Sequence changes in a minibinder against a Terriglobus response regulator receiver domain-containing protein

Target sequence: MKAYNVLVIDDNRARCQGLAELLTLQGFEAYAEFGGTEGIARARSLRPDAVLLDLHMPDMDGVEVMTMLRDDPSMQSVAIILLTAEGSPVSTHGSDAFLTFPFETTTLTSVLLGCIMRRKQTK

Starting binder sequence: MKIETIEVKNKSGEPVDVVIVTDEKKGTVEIYLNMDAFDSSDDAYEAGQRIRAEVKKEKPDAKVTLVGLDLNPNQ

Predicted complex (target, then binder):
Amino acid sequence: MKAYNVLVIDDNRARCQGLAELLTLQGFEAYAEFGGTEGIARARSLRPDAVLLDLHMPDMDGVEVMTMLRDDPSMQSVAIILLTAEGSPVSTHGSDAFLTFPFETTTLTSVLLGCIMRRKQTK
Amino acid sequence: MKIETIEVKNKSGEPVDVVIVTDEKKGTVEIYLNMDAFDSSDDAYEAGQRIRAEVKKEKPDAKVTLVGLDLNPNQ
């Protein structure tokens, strides 16, 4: 049985690695990238079922990463879920979902599965 | 676990249902927002933050999560 591929993009290494490990325990094939540039490159080569994207990264704005992924025709089937902390509003336009910290593991996995299935259904 | 639906108005004045899931054992409150029902996903986020503030008044120790969903991608 094939597991869904999930790419986590977050410059907080501990959080990024922790989320990838958590998703692996939940049955996903999860990968971690710690920057926007590396994340975009990995998304293009891996073509994951979903991307979990942190909106606050010092080297590249998460909104810019989302825009680059959405503008890529090869990424149309990829669900993009934004992770955000409280603070100033950021654009969530173009995403399949957003979640704010803190969140429960079961909530994250349910949102991921729902977003992946909806993307596969509409295409 | 308790599931409630409340009605709020979007910026256009139209009613929008918001689902609130409370788990007393875990001390969590999850606020589910259909991004397509608001004028924009950012408007959904802002409405969620206002609802969070009301929840925190009643349950200051609750862990509150906003969940925004695009139920019709590529429309």
């Amino acid at each position: 049985m094939k597991a869904y591929n999930v790419l986590v993009i977050d410059d907080n290494r501990a959080r990024c690695q922790g989320l990838a490990e958590l998703l692996t325990l939940q049955g996903f094939e999860a990968y971690a990238e710690f920057g926007g540039t590396e994340g975009i490159a990995r998304a293009r080569s891996l073509r994951p079922d979903a991307v979990l994207l942190d909106l606050h990264m010092p080297d590249m704005d998460g909104v810019e990463v989302m825009t680059m992924l959405r503008d890529d025709p090869s990424m149309q089937s990829v669900a993009i879920i934004l992770l955000t902390a409280e603070g100033s509003p950021v654009s969530t336009h173009g995403s399949d979902a957003f979640l704010t910290f803190p969140f429960e593991t079961t909530t994250l996995t349910s949102v991921l599965l729902g977003c992946i299935m909806r993307r596969k259904q509409t295409k | 676990m308790k599931i409630e639906t409340i009605e709020v108005k979007n910026k256009s004045g139209e009613p929008v249902d918001v689902v609130i899931v409370t788990d007393e054992k875990k001390g969590t409150v999850e606020i589910y927002l259909n991004m397509d029902a608001f004028d924009s996903s950012d408007d959904a986020y802002e409405a969620g933050q206002r609802i969070r503030a009301e929840v925190k008044k009643e349950k200051p120790d609750a862990k509150v999560t906003l969940v925004g969903l695009d139920l019709n991608p590529n429309q």

All structures and effects on binding described here are computed, not measured.

Mutant 1. Changing L to I at position 66 and D to N at position 70 is predicted to improve binding over the starting design. On the binder's fourth strand, I66 keeps the backbone hydrogen bonds to target T100 and adds contact with target F98. In the following loop, N70 keeps its backbone bond to target D96 but loses one to target R118. Binder Y45 gains a bond to the backbone of target G87, while binder L33 leaves F98. The new hydrophobic contact or the removal of a negative charge beside D96 could explain the gain. This mutant becomes the template for further changes.

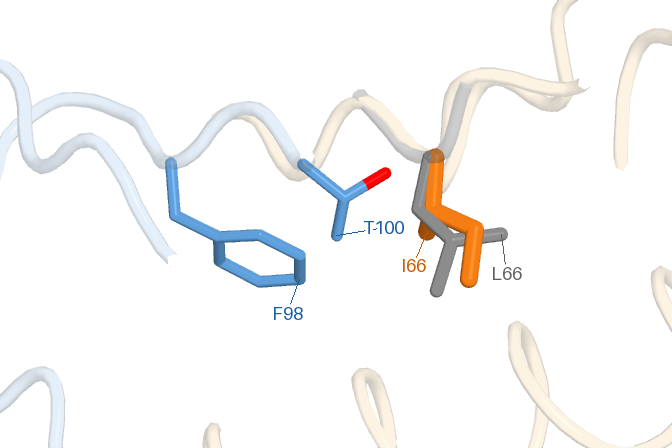
L to I at position 66 beside target F98 and T100, with the old side chain gray, the new one orange and target residues blue. Only one of the repeated predictions is pictured each time, with dashes for its possible hydrogen bonds; only those that persist from model to model count as bonds in the text.

Mutant 2. For V to E at position 67 with P to T at position 73, the prediction is much worse binding. In the template, binder V67 lies at the edge of contact with target F98, L99, T107 and V111, and P73 rests against target R118 and R119. The mutant cannot be placed reliably on the target, so its contacts are unknown. A charge facing a largely hydrophobic patch is a plausible cause, as is the loss of proline's rigidity. Neither change is kept.

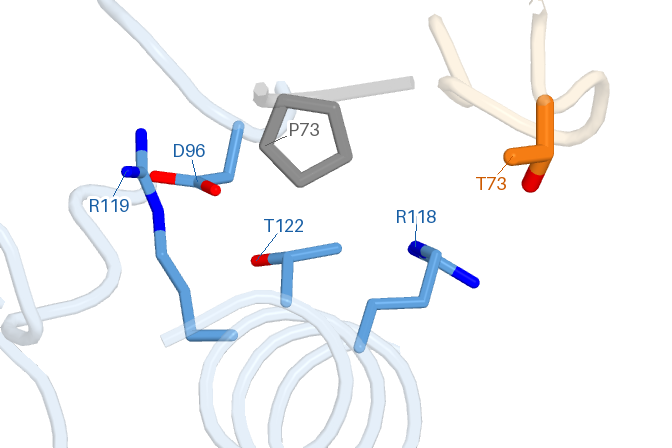
P to T at position 73, superimposed on the template's pose, with target D96, R118, R119 and T122.

Mutant 3. With V to I at position 67, modelled binding rises. Valine only grazes the target, whereas isoleucine, one carbon larger, settles against target L99 and T107. It probably fills spare room without disturbing the strand, a conformation both residues favor. I67 joins the template.

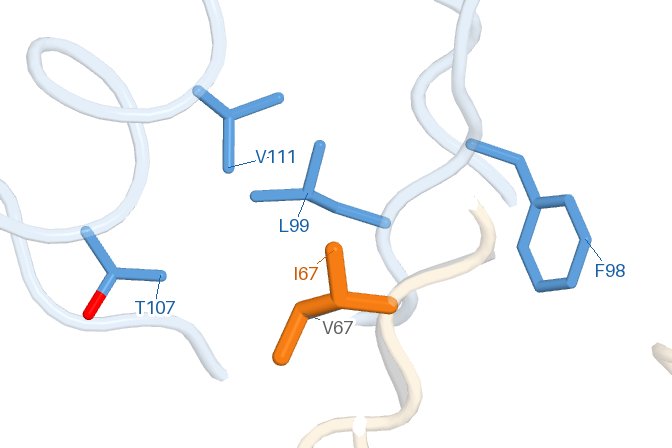
V to I at position 67, with target F98, L99, T107 and V111.

Mutant 4. Predicted affinity for A to I at position 44 is improved. In the binder's first helix, alanine makes no consistent target contact, but isoleucine reaches the ring of target F98. Binder Y45 loses contact with that ring, and binder S41 no longer packs against target T92. Covering F98 with an aliphatic side chain appears to outweigh these losses, and I44 is carried forward.

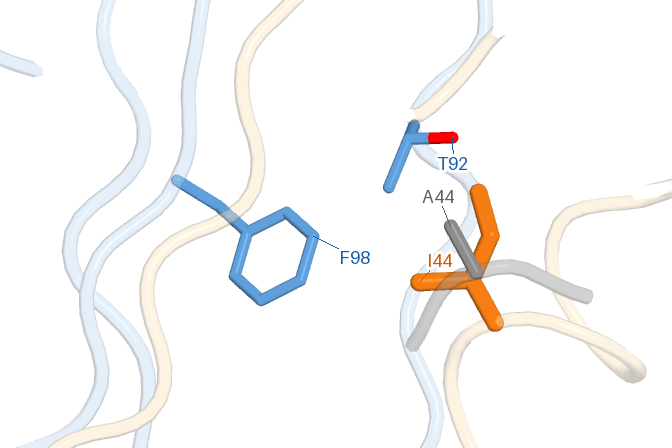
A to I at position 44, with target T92 and F98.

Mutant 5. Changing I to V at position 66 and N to I at position 70 is expected to reduce binding. V66 retains the contacts with target F98 and T100. I70 touches target D96 and R118 but lacks the backbone bond to D96. Binder M35 gains contact with target D96 and A97, while binder P73 and N74 release target R118 and R119. The disturbed loop seems the likelier cause, although the changes are not separated. The template stands.

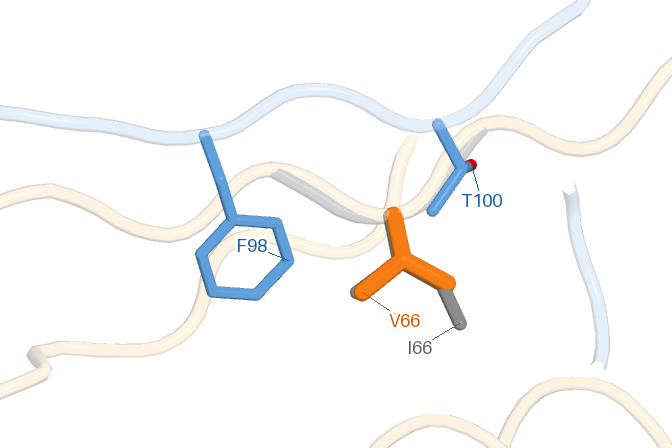
I to V at position 66, with target F98 and T100.

Mutant 6. For G to W at position 68, the computed result is far worse binding. Tryptophan preserves this strand position's backbone bond to target F98 and adds contacts with target T92 and F98. However, binder M35, I44 and I66 all lose their hold on F98. Glycine apparently leaves the space that lets these side chains gather around the ring, and the template keeps it.

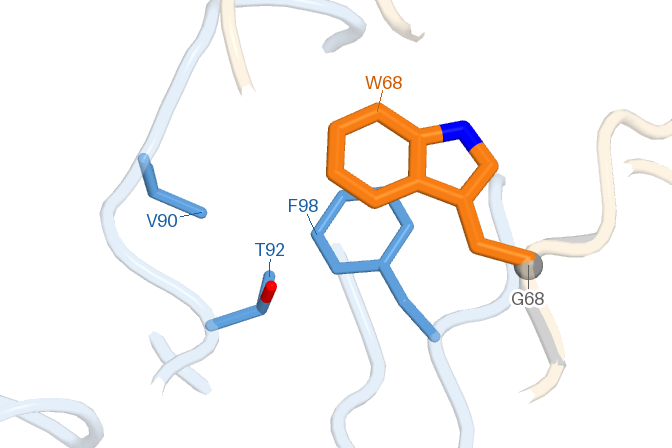
G to W at position 68, with target V90, T92 and F98.

Mutant 7. With I to V at position 67 and N to L at position 70, binding drops sharply in the model. V67 still touches target L99 but loses T107. L70 keeps the contacts with target D96 and adds a backbone bond to target R118. Further along the loop, binder P73 leaves target R119 and N74 loses its bond to the R118 backbone. Leucine may suit these charged surroundings poorly, but this mutant alone cannot assign the loss. Both changes are discarded.

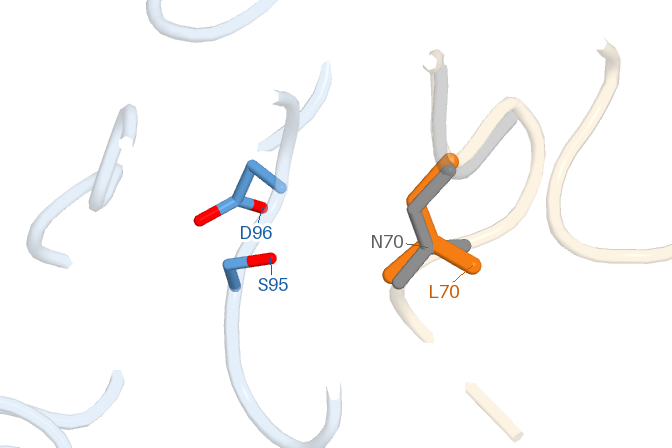
N to L at position 70, with target S95 and D96.

Mutant 8. Predicted affinity for R to F at position 52 is essentially unaltered. This helix residue gives up its salt bridge with target E86, although the phenyl ring still lies against that side chain. Binder K63 gains contact with target P102 and a salt bridge with target E104. The E86 bridge may be dispensable, or the new one may compensate. R52 stays.

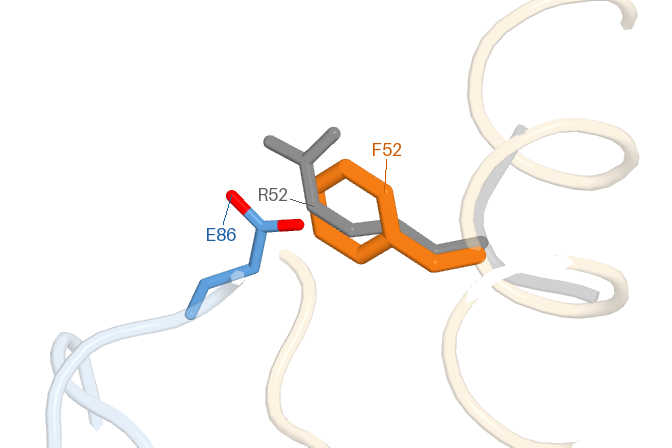
R to F at position 52, with target E86.

Mutant 9. Changing I to V at position 67 on its own is predicted to do almost nothing to binding. Firm contact with target L99 and T107 gives way to glancing contact. The contacts do not explain why this reversal costs so little after the gain in mutant 3, though the template now also carries I44. The result points to L70 as the main liability in mutant 7. I67 is retained.

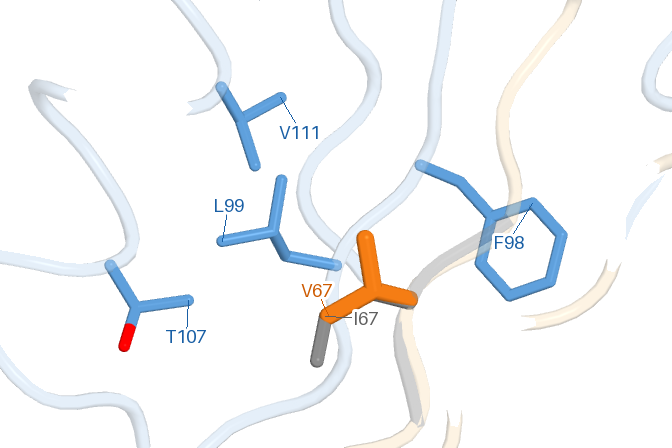
I to V at position 67, with target F98, L99, T107 and V111.

Mutant 10. For D to E at position 43 with G to V at position 68, the prediction is much worse binding. Neither acidic residue at helix position 43 makes lasting target contact. V68 keeps the backbone bond to target F98 and touches that residue, but binder M35, I44 and I66 again lose it. The resemblance to mutant 6 suggests that even a modest side chain crowds this site. The template is unchanged.

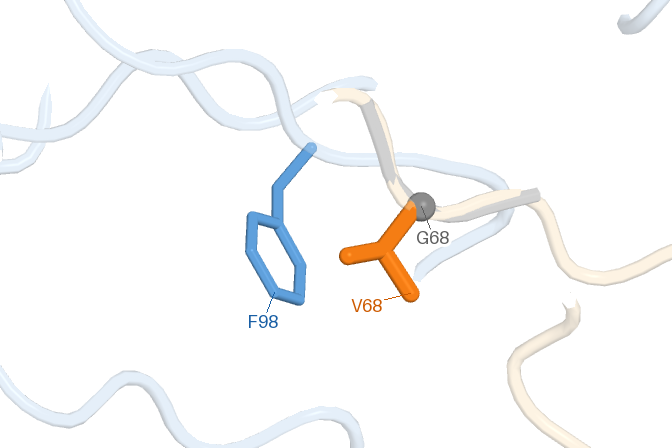
G to V at position 68, with target F98.

Mutant 11. With V to I at position 64 and N to V at position 74, modelled binding falls. Both residues at strand position 64 only skim target T100, F101 and P102. In the loop, N74 hydrogen-bonds to the backbone of target R118, whereas valine has no polar side chain and merely brushes the target near R119. The missing bond is the likelier explanation, and neither change is adopted.

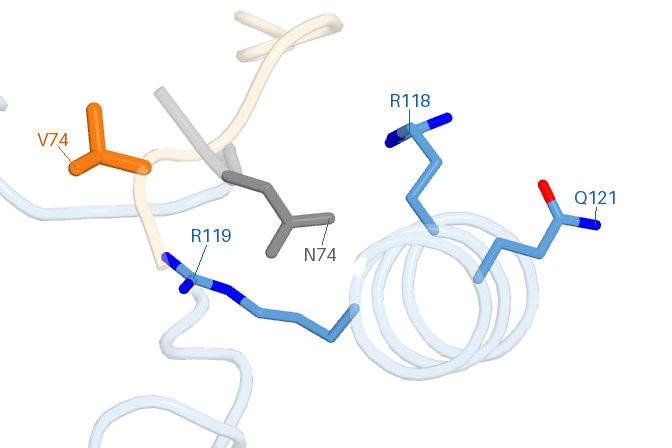
N to V at position 74, with target R118, R119 and Q121.

Mutant 12. Predicted affinity for Y to D at position 32 with P to S at position 73 is reduced. On the binder's third strand, Y32 lightly touches target T107, and aspartate loses even that. S73 bonds to target D96 in place of proline's contacts with target R118 and R119. Binder N74 also loses its bond to R118, and binder I67 leaves target L99. A more flexible loop may be responsible, though D32 could contribute. The template stays.

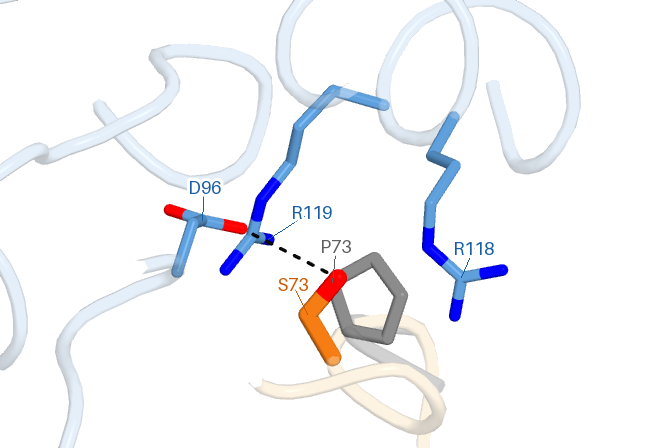
P to S at position 73, with target D96, R118 and R119.

Mutant 13. Changing S to Y at position 41 and P to K at position 73 is expected to weaken binding. On the helix, Y41 spreads across the target loop from P89 to T92 but forfeits serine's hydrogen bonds to T92. K73 hardly reaches target R118, and binder N74 loses its bond there. Either the lost bonds or a positive charge near target R118 and R119 could account for the decline. Both changes are dropped.

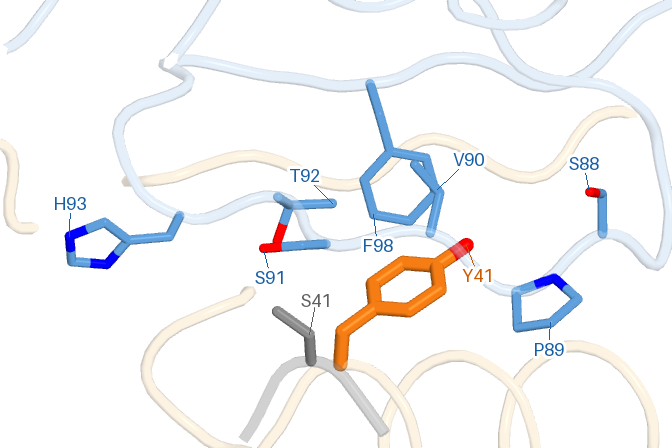
S to Y at position 41, with target residues S88 to H93 and F98.

Mutant 14. For E to N at position 30, the model finds no real difference in binding. On the third strand, the shorter, neutral asparagine keeps the hydrogen bond to target T107 but no longer packs against it. The negative charge therefore seems unnecessary. E30 remains in the template.

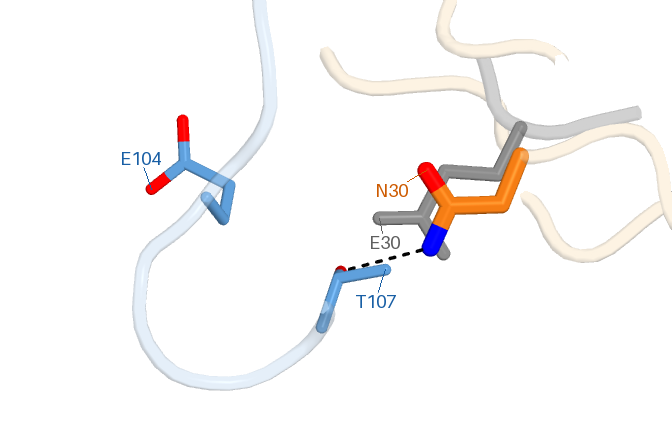
E to N at position 30, with target E104 and T107.

Mutant 15. With E to R at position 30, computed binding holds steady. Arginine lies against target T107 without the hydrogen bond. Binder K26 gains a salt bridge with target E104, while binder T28 leaves E104 and I67 leaves target L99. Together with mutant 14, this suggests that position 30 tolerates polar side chains of any charge. The change is not kept.

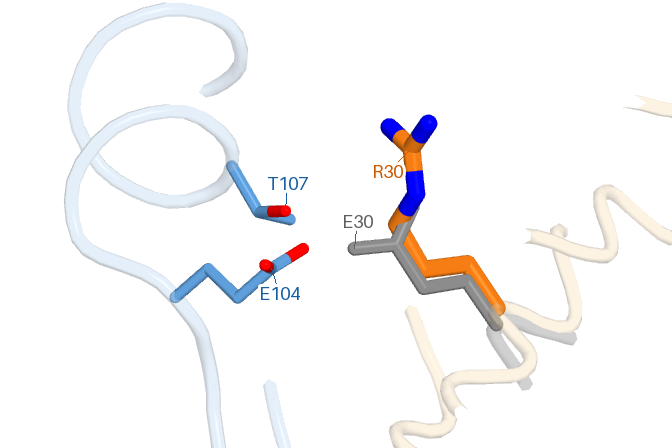
E to R at position 30, with target E104 and T107.

Mutant 16. Predicted affinity for Y to I at position 45 with N to H at position 70 is greatly reduced. Y45 bonds to the backbone of target G87 and touches G87 and P89, whereas I45 contacts target V90 instead. H70 trades the backbone bond to target D96 for a bond to the backbone of target S95, and lies against D96 and R118. Binder P73 and N74 again lose their hold on target R118 and R119. Disruption at either site could explain the loss, and the template stands.

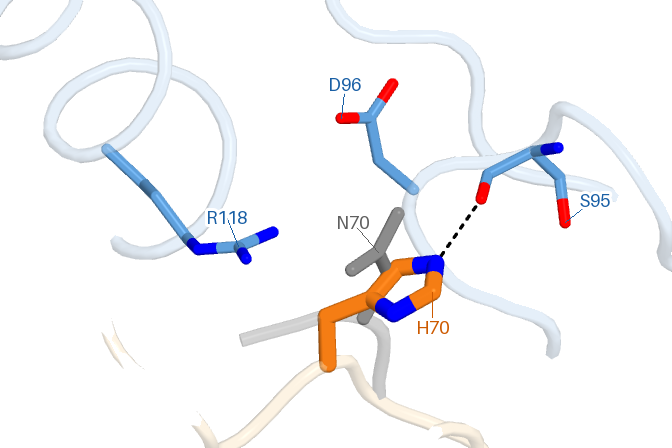
N to H at position 70, with target S95, D96 and R118.

Mutant 17. Changing Q to Y at position 49 and I to L at position 66 is predicted to leave binding about the same. On the helix, Q49 scarcely reaches target G87, but Y49 contacts target E86 and takes over the G87 backbone bond from binder Y45, which shifts toward target T92 and F98. L66 keeps the backbone bonds to target T100 and packs against it in place of F98. These exchanges may balance out, and neither change is carried forward.

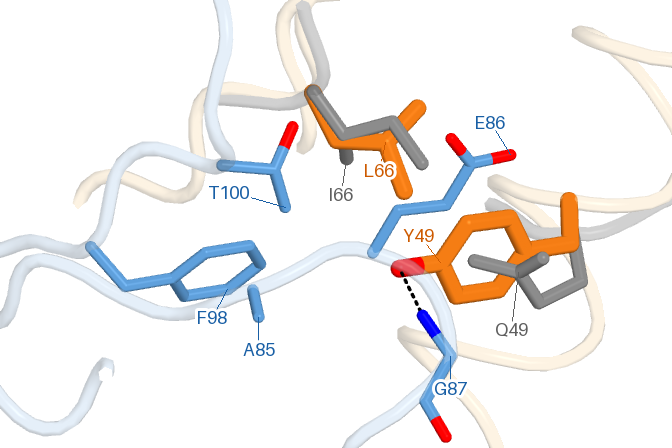
I to L at position 66 and Q to Y at position 49, with target A85, E86, G87, F98 and T100.

The best design overall is mutant 4, which carries A to I at position 44, L to I at position 66, V to I at position 67 and D to N at position 70. It is predicted to bind far better than the starting design, and its interface is modelled with confidence.

Final binder sequence: MKIETIEVKNKSGEPVDVVIVTDEKKGTVEIYLNMDAFDSSDDIYEAGQRIRAEVKKEKPDAKVTIIGLNLNPNQ

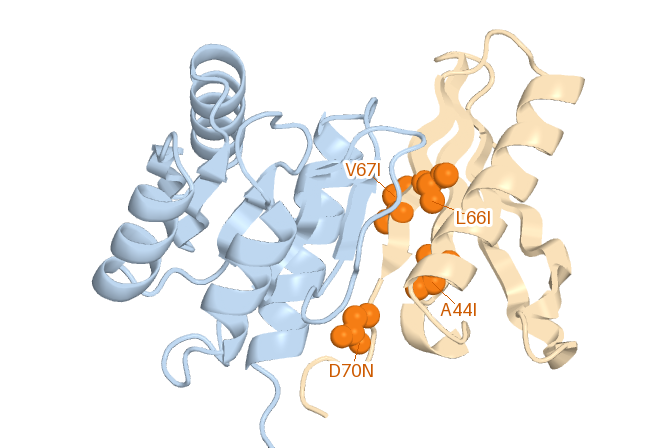
The final complex, with the target pale blue, the binder pale orange and side chains that differ from the start shown as orange spheres.

The predictions favor a binder whose fourth strand pairs with the target's, through backbone bonds from positions 66, 68 and 70 to target T100, F98 and D96. Target F98 is best surrounded by hydrophobic side chains, here M35, I44 and I66, with glycine at position 68 leaving room for them. Position 67 suits isoleucine or valine facing target L99 and T107, next to binder L69 against target V111.

In the binder's terminal loop, the predictions favor neutral, polar asparagine at position 70, proline at 73 and asparagine at 74, which together appear to hold the loop against target D96, R118 and R119. On the helix, they favor keeping the hydrogen bonds from S41 to target T92 and from a tyrosine to target G87. The support for these loop and helix preferences comes from mutants with paired changes, so it is less certain. Positions 30 and 52 tolerate the replacements tried. The predictions argue against a side chain at position 68, hydrophobic or bulky residues at 70, replacing P73 and, more tentatively, a charge at 67.